Target, a type II toxin-antitoxin system VapC family toxin from a Candidatus Woesearchaeota archaeon: MRYCLDSNVIIDMFRGETAIKAKLESMEHYCITPVVLCELFKGAYAAQGKDEAIKLVEAFLHSAELLEFNEHACRLFGQRYASLKQKGKTTQESDLMIACTALSHNCILVTRNTKDFVNVQGLRVISV

Starting nanobody (VHH), numbered sequentially: EVQLVESGGGLVQAGGSLRLSCVASGITLNNPLTAWYRQPPGNERDWVATILVKRKKYADSVKGRFTVSRDNAKNTLYLQMNSLEPEDTATYYCWDARNMIWGQGTLVTVSS

Predicted complex (target, then binder):
Amino acid sequence: MRYCLDSNVIIDMFRGETAIKAKLESMEHYCITPVVLCELFKGAYAAQGKDEAIKLVEAFLHSAELLEFNEHACRLFGQRYASLKQKGKTTQESDLMIACTALSHNCILVTRNTKDFVNVQGLRVISV
Amino acid sequence: EVQLVESGGGLVQAGGSLRLSCVASGITLNNPLTAWYRQPPGNERDWVATILVKRKKYADSVKGRFTVSRDNAKNTLYLQMNSLEPEDTATYYCWDARNMIWGQGTLVTVSS
Repeated sequence: MRYCLDSNVIIDMFRGETAIKAKLESMEHYCITPVVLCELFKGAYAAQGKDEAIKLVEAFLHSAELLEFNEHACRLFGQRYASLKQKGKTTQESDLMIACTALSHNCILVTRNTKDFVNVQGLRVISV
Repeated sequence: EVQLVESGGGLVQAGGSLRLSCVASGITLNNPLTAWYRQPPGNERDWVATILVKRKKYADSVKGRFTVSRDNAKNTLYLQMNSLEPEDTATYYCWDARNMIWGQGTLVTVSS
């Protein structure tokens, strides 16, 4: 079972939050998407102590799988975007890219906020 | 006051073994990510091994020879180094991701 972590889960894990650490101990395989990695590096390059923050992201990558935003994920993005638009629902495009990448790789998405992903058909989402 | 202190380095013959320890004070190593790095003489600091939660990962150059572990009761990170080679000669550092701090390093010299 592959678990795709969103940015807030990773950030709160690094802050040492006990509940998140306990939940992650039950998961055997961590994945992230390119969009999540962009978000992590964006935060790291903006941080006080930027060199250390960059090293933190790099150290995390030694232990996590970076998923490809492949053609299948891109097709899912178009399908889900059109579906949401027809229903008059909005979602951040970056969140939709994360969701479709996780969906295309059959990952369970792990998030702090399931509301952001409730409208993405076929995606399994768990809260931490 | 917040410190990581490595120990266990020294001179060893090729083929030998060493166990490095990294003891934390002022913080708890019970954090999700801790790591070992090494700096060979005249070179940049290279990644050696990581513990992310319970998952252990190793650089290709040490895989099968080195084992990383953590004893939370002793607040200590370990690096067991077996089948040492001269190219393993370096100053070894432990690193704590939560506090983004390094230890002072411990020198390992592997002689042929």

All complexes described here were modeled, and every binding outcome is a prediction rather than a measurement.

## Mutant 1: A97F

A97F, in the binder's CDR3, was computed to be unfavorable relative to the starting design, which remained the parent sequence. A97 had only grazed target L56, and the mutant could not be placed reliably on the target. The small methyl group may have occupied a space too tight for a phenyl ring.

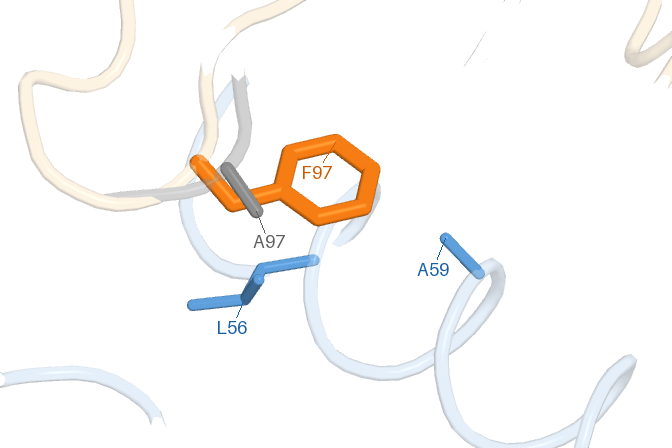
A97F near target L56 and A59, with the old side chain in gray, the new one in orange and target residues in blue. Only one of the repeated predictions is pictured each time, with dashes for its possible hydrogen bonds; the text counts only contacts that most of the models share.

## Mutant 2: L33W

The CDR1 substitution L33W was computed to be unfavorable and was dropped. Binder L33 had rested against A59 and F60 on a target helix, whereas tryptophan yielded no dependable model of the complex. Both side chains are hydrophobic, so the size and rigidity of the indole were the likelier problem.

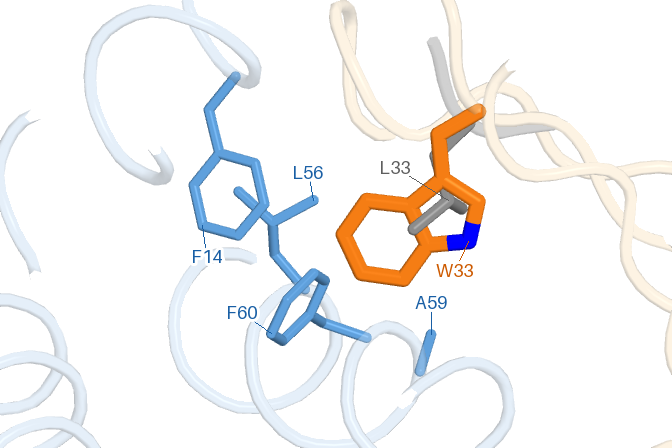
L33W with target F14, L56, A59 and F60.

## Mutant 3: R55D

R55D, in CDR2, was computed to be favorable and entered the parent sequence. Binder R55 had hydrogen-bonded to the backbone of target E28. The aspartate instead bonded to the backbone of target H29 and lay against target Y30. It also brought a negative charge close to E28, ordinarily a cost, which the new contacts may have outweighed.

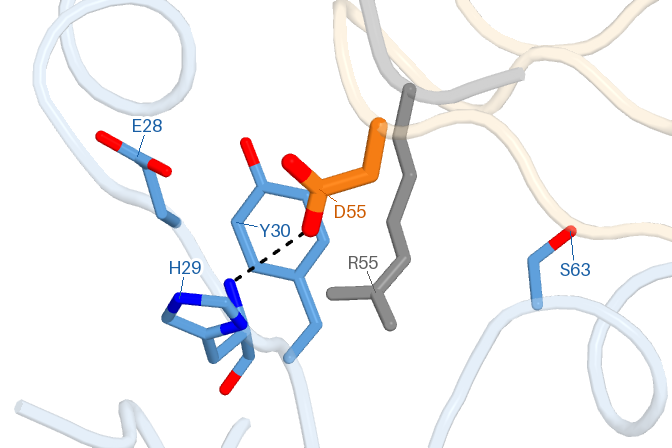
R55D with target E28, H29, Y30 and S63.

## Mutant 4: K54M

For K54M, also in CDR2, the computed effect was unfavorable, so lysine stayed. Binder K54 had touched target E25 and E28 and hydrogen-bonded to the E25 backbone. Methionine kept only the packing against E25, and binder K57 lost touch with target H62. Methionine has similar reach but no charge, and probably suited this acidic patch less well.

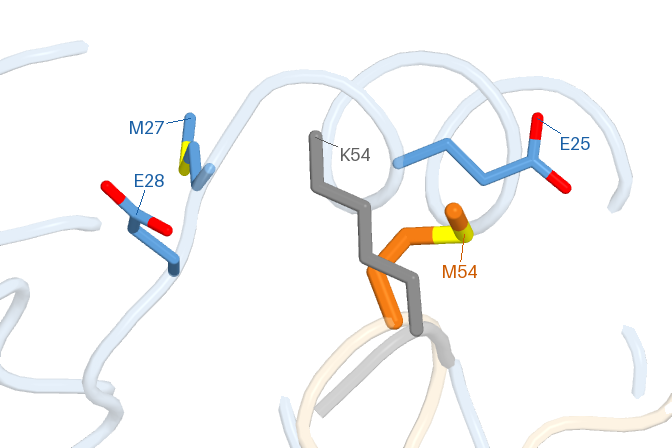
K54M with target E25, M27 and E28.

## Mutant 5: L52W

L52W was computed to be strongly unfavorable and was discarded. In the parent sequence, this CDR2 leucine nestled among target M13, Y30, F60 and S63, a largely hydrophobic site where helices meet a strand. The mutant's position on the target was uncertain, suggesting that the site could not take a bulky double ring.

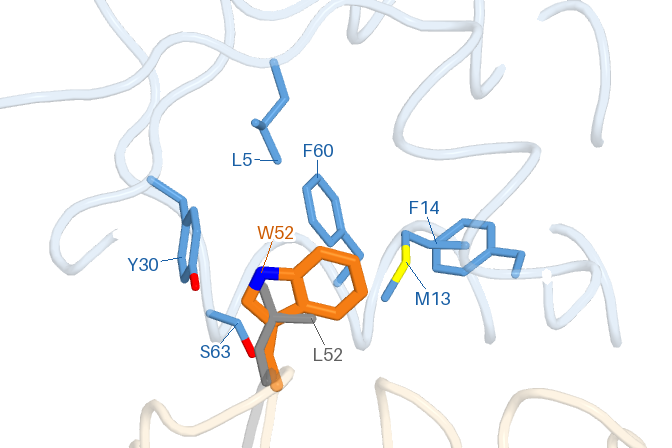
L52W with target L5, M13, F14, Y30, F60 and S63.

## Mutant 6: R98H

In CDR3, R98H was computed to be roughly neutral and was not adopted. The arginine had brushed target F14, R15 and G16. Histidine sat more firmly against R15, and binder T50 gained contact with target S63. These changes brought no net benefit, so this position seemed to depend little on arginine's length or charge.

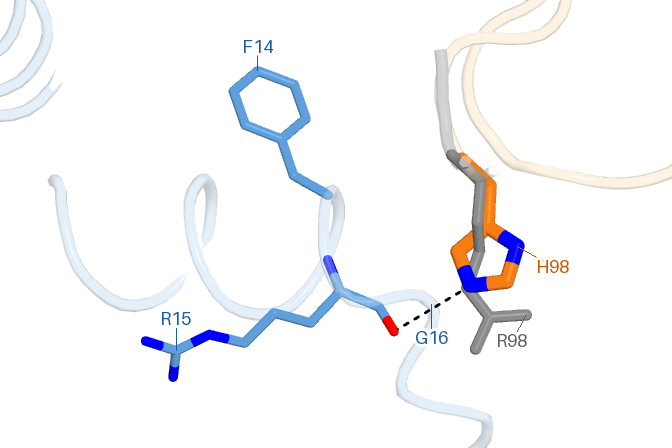
R98H with target F14, R15 and G16.

## Mutant 7: T50I+W95Y

Together, T50I+W95Y were computed to be unfavorable, and neither was kept. Binder T50, in CDR2, had only skimmed target A59, H62 and S63, while W95, in CDR3, lay along target K55, L56 and A59. No trustworthy complex emerged for the mutant. A smaller ring at 95 or the loss of a hydroxyl at 50 could have been responsible, but the two were not separated.

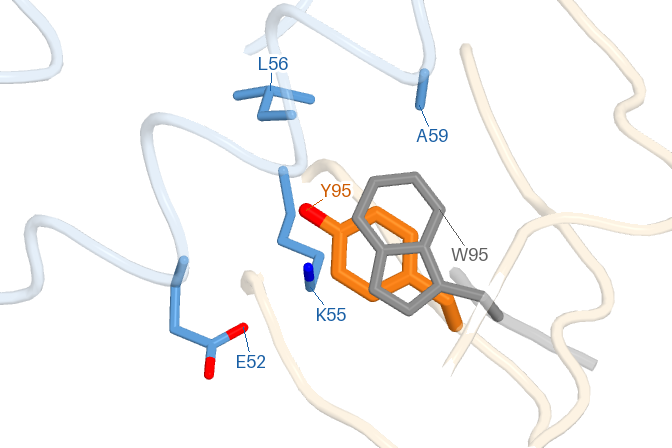
The W95Y substitution with target E52, K55, L56 and A59.

## Mutant 8: L52G

L52G was computed to be highly unfavorable, leaving the parent sequence unchanged. Glycine removed the side chain that had met target M13, Y30, F60 and S63, and the binding geometry became uncertain. It probably left a hydrophobic space unfilled and may also have loosened CDR2. With L52W, this pointed to a need for intermediate size.

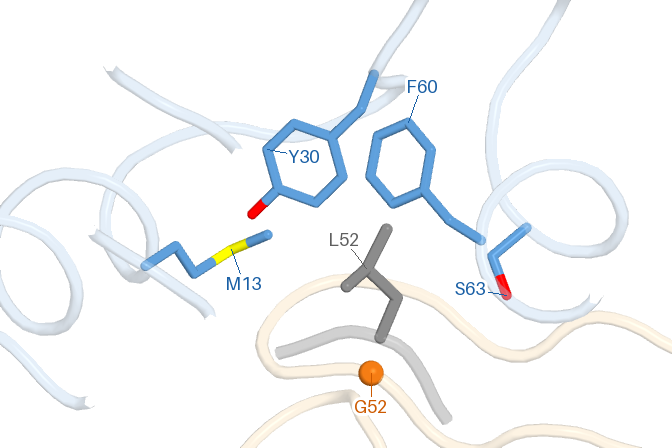
L52G laid onto the parent's pose, with target M13, Y30, F60 and S63.

## Mutant 9: K57D

The computed effect of K57D, in CDR2, was strongly unfavorable, and it was rejected. Binder K57 had leaned on target H62 and S63, and the mutant had no well-defined placement. Aspartate both shortened the side chain and reversed its charge. Either could have mattered, although these contacts alone did not explain so large a penalty.

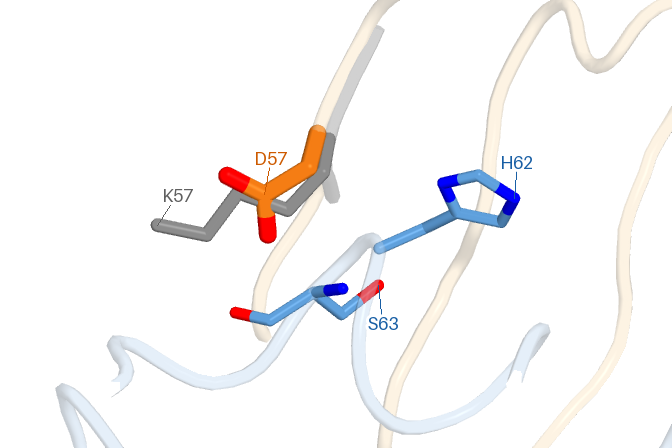
K57D with target H62 and S63.

## Mutant 10: L33R

L33R was computed to be very unfavorable and was not carried forward. In the current parent sequence, binder L33 touched target F14 as well as A59 and F60. Arginine gave no reliable complex, plausibly because a long, charged side chain is costly to bury against nonpolar residues. As with L33W, the compact leucine appeared to fit better.

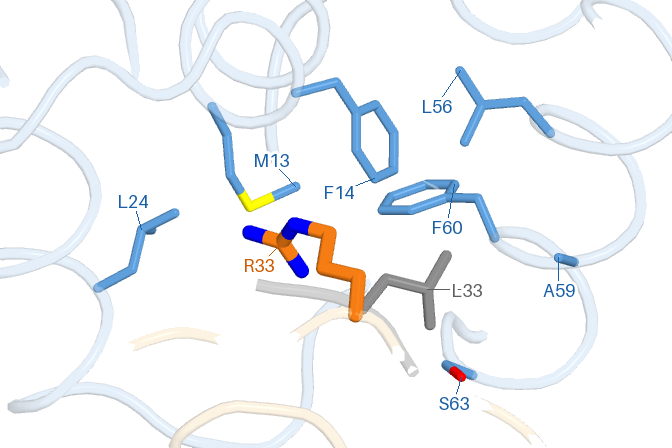
L33R laid onto the parent's pose, with target M13, F14, L24, L56, A59, F60 and S63.

## Mutant 11: L52R

L52R was computed to be strongly unfavorable, so leucine was retained. Its contacts with target M13, Y30, F60 and S63 gave way to an uncertain model. Arginine would have had to shed water in a site with no acidic partner among those residues. Larger, smaller and charged replacements had all fared badly, implying that both shape and hydrophobicity mattered.

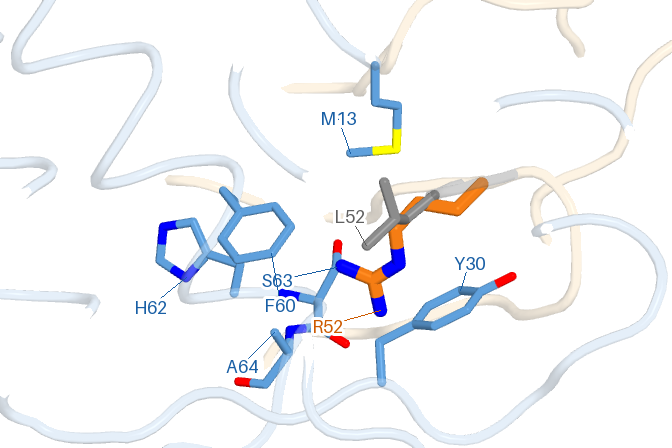
L52R laid onto the parent's pose, with target M13, Y30, F60, H62, S63 and A64.

## Mutant 12: V53L

V53L, in CDR2, was computed to be favorable and joined R55D in the parent sequence. Valine had contacted target L24, E25 and Y30. Leucine kept these contacts and extended to target M13 and K21, although binder D55 lost its hydrogen bond to the backbone of target H29. The extra carbon probably covered more nonpolar surface, including the aliphatic stem of K21.

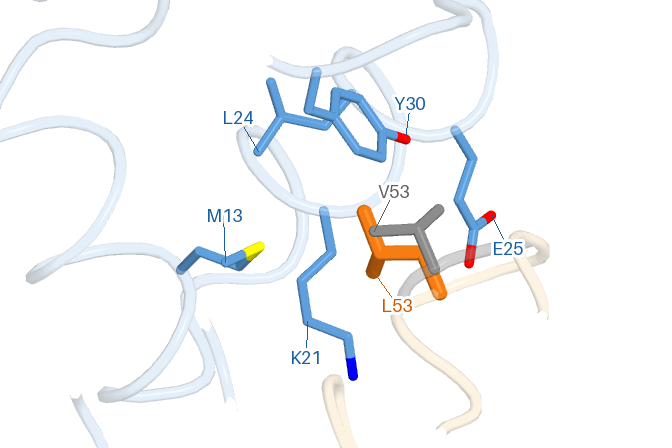
V53L with target M13, K21, L24, E25 and Y30.

## Mutant 13: K54S+K57R

The CDR2 pair K54S+K57R was computed to be unfavorable and was set aside. Binder K54 had lain against target E25, which serine scarcely reached. At binder position 57, arginine touched target S63 just as lysine had. The weaker contact at 54 would be consistent with K54M, but a cost from K57R could not be excluded.

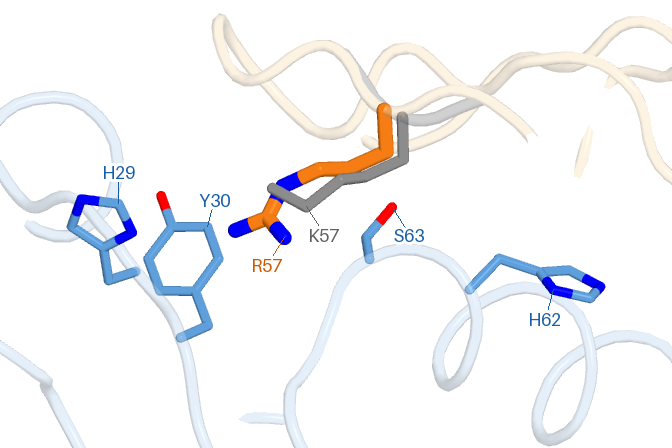
The K57R substitution with target H29, Y30, H62 and S63.

## Mutant 14: T50E+D55K

T50E+D55K, both in CDR2, were computed to be strongly favorable, and both entered the parent sequence. Binder T50 had made only glancing contact with target A59, H62 and S63; glutamate settled against A59 and H62 and hydrogen-bonded to H62. Binder D55 had by now only grazed target Y30 and S63; lysine lay against Y30 and bonded to the backbone of target M27.

Elsewhere, binder Y37 gained contact with target K55, and binder W95 and W102 formed hydrogen bonds to target E52. Binder L33 lost contact with target F60, as did W95 with target A59. Both new side chains were longer and apparently reached partners that their predecessors had missed, but neither could be credited alone.

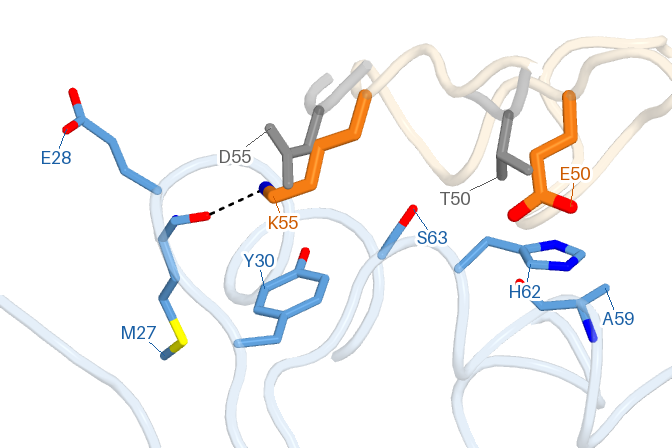
T50E+D55K with target M27, E28, Y30, A59, H62 and S63.

## Mutant 15: N30D

Computed to be essentially neutral, the CDR1 substitution N30D was not retained. Asparagine and aspartate made the same hydrogen bond to target K21 through the binder's backbone. Because that bond did not involve the side chain, its survival was unsurprising, and a negative charge near the lysine added no evident benefit.

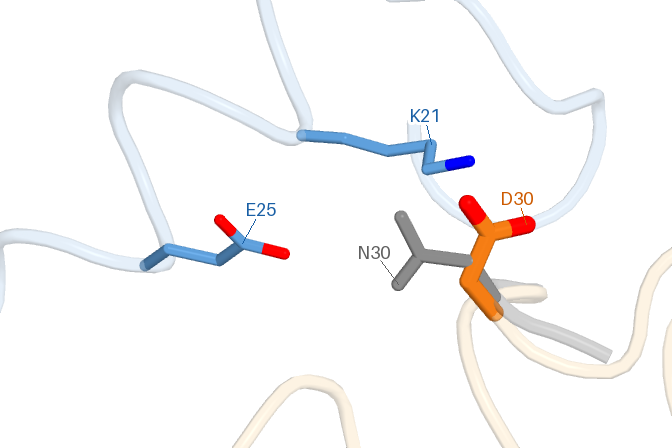
N30D with target K21 and E25.

## Mutant 16: E50R

E50R was computed to be highly unfavorable, and glutamate stayed. Binder E50 had contacted target A59 and H62 and hydrogen-bonded to the histidine, whereas the mutant could not be positioned with confidence. Arginine is bulkier, oppositely charged and a hydrogen-bond donor rather than an acceptor, so it may have crowded the site or mismatched H62. This did not establish how much E50 had gained over threonine.

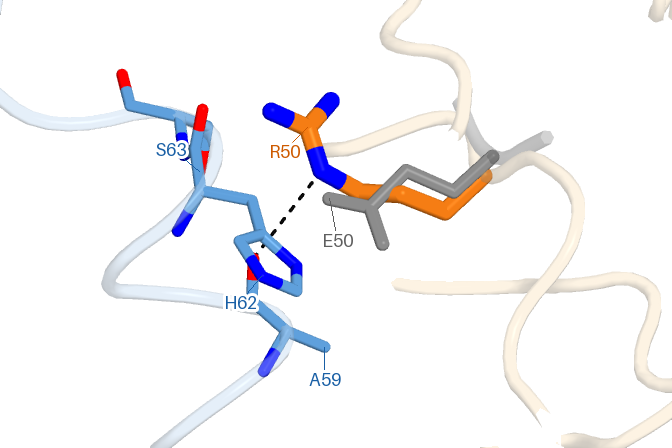
E50R with target A59, H62 and S63.

## Mutant 17: A97G

A97G, in CDR3, was computed to be favorable and was kept. Like alanine, glycine made only marginal contact with target L56. Binder W102 gained packing against target E52, while binder L33 lost contact with target F14. The local contacts did not explain the gain. Less bulk or a freer backbone may have helped CDR3 settle, in keeping with the unfavorable A97F.

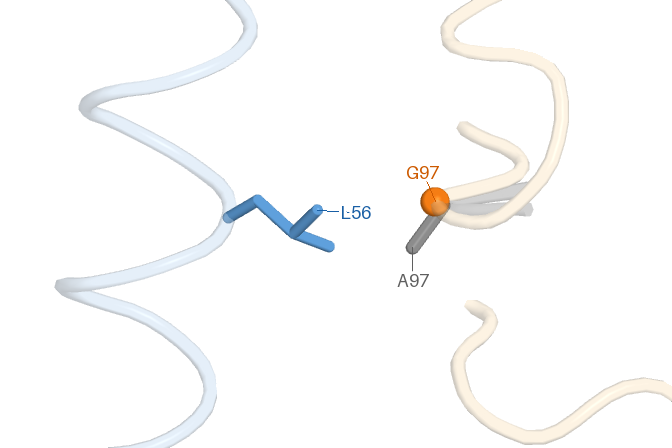
A97G beside target L56.

## Resulting design

The best design carried T50E+V53L+R55K+A97G relative to the start, with binder position 55 having passed through aspartate. It was computed to be far more favorable than the starting nanobody, and its interface was modeled with confidence.

Final sequence: EVQLVESGGGLVQAGGSLRLSCVASGITLNNPLTAWYRQPPGNERDWVAEILLKKKKYADSVKGRFTVSRDNAKNTLYLQMNSLEPEDTATYYCWDGRNMIWGQGTLVTVSS

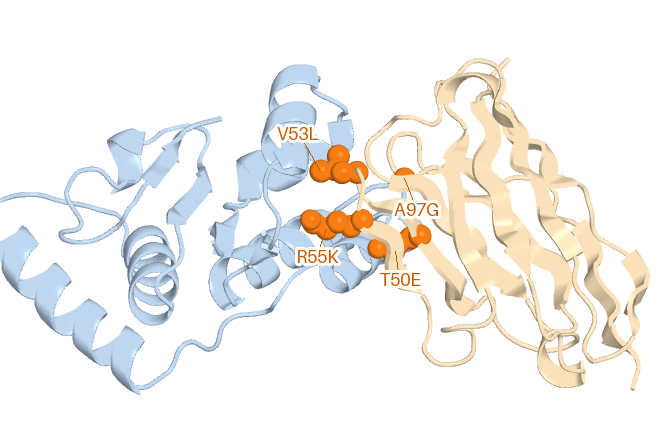
The whole final complex, with the target in pale blue, the binder in pale orange and the side chains that differ from the start as orange spheres.

## What the predictions favor

The predictions favored medium-sized aliphatic side chains on the target's hydrophobic surface: binder L52 against target M13 and F60, L33 against A59, and L53 across M13, K21, L24 and E25. Tryptophan and arginine were disfavored at both 33 and 52, as was glycine at 52.

Around this surface, the models preferred long polar side chains. Binder E50 bonded to target H62, and binder K55 bonded to the backbone of target M27 and E28, though their benefit was seen only as a pair. Lysine was also preferred at binder 54, beside target E25, and at 57, beside target H62 and S63. The substitutions to avoid were arginine at 50, methionine at 54 and aspartate at 57.

Binder W95 and W102 hydrogen-bonded to target E52 and lay against target K55, although neither was varied alone. Nearby, binder position 97 favored glycine and disfavored a bulky ring. Binder positions 30 and 98 each tolerated the one substitution tried, with no predicted gain in binding.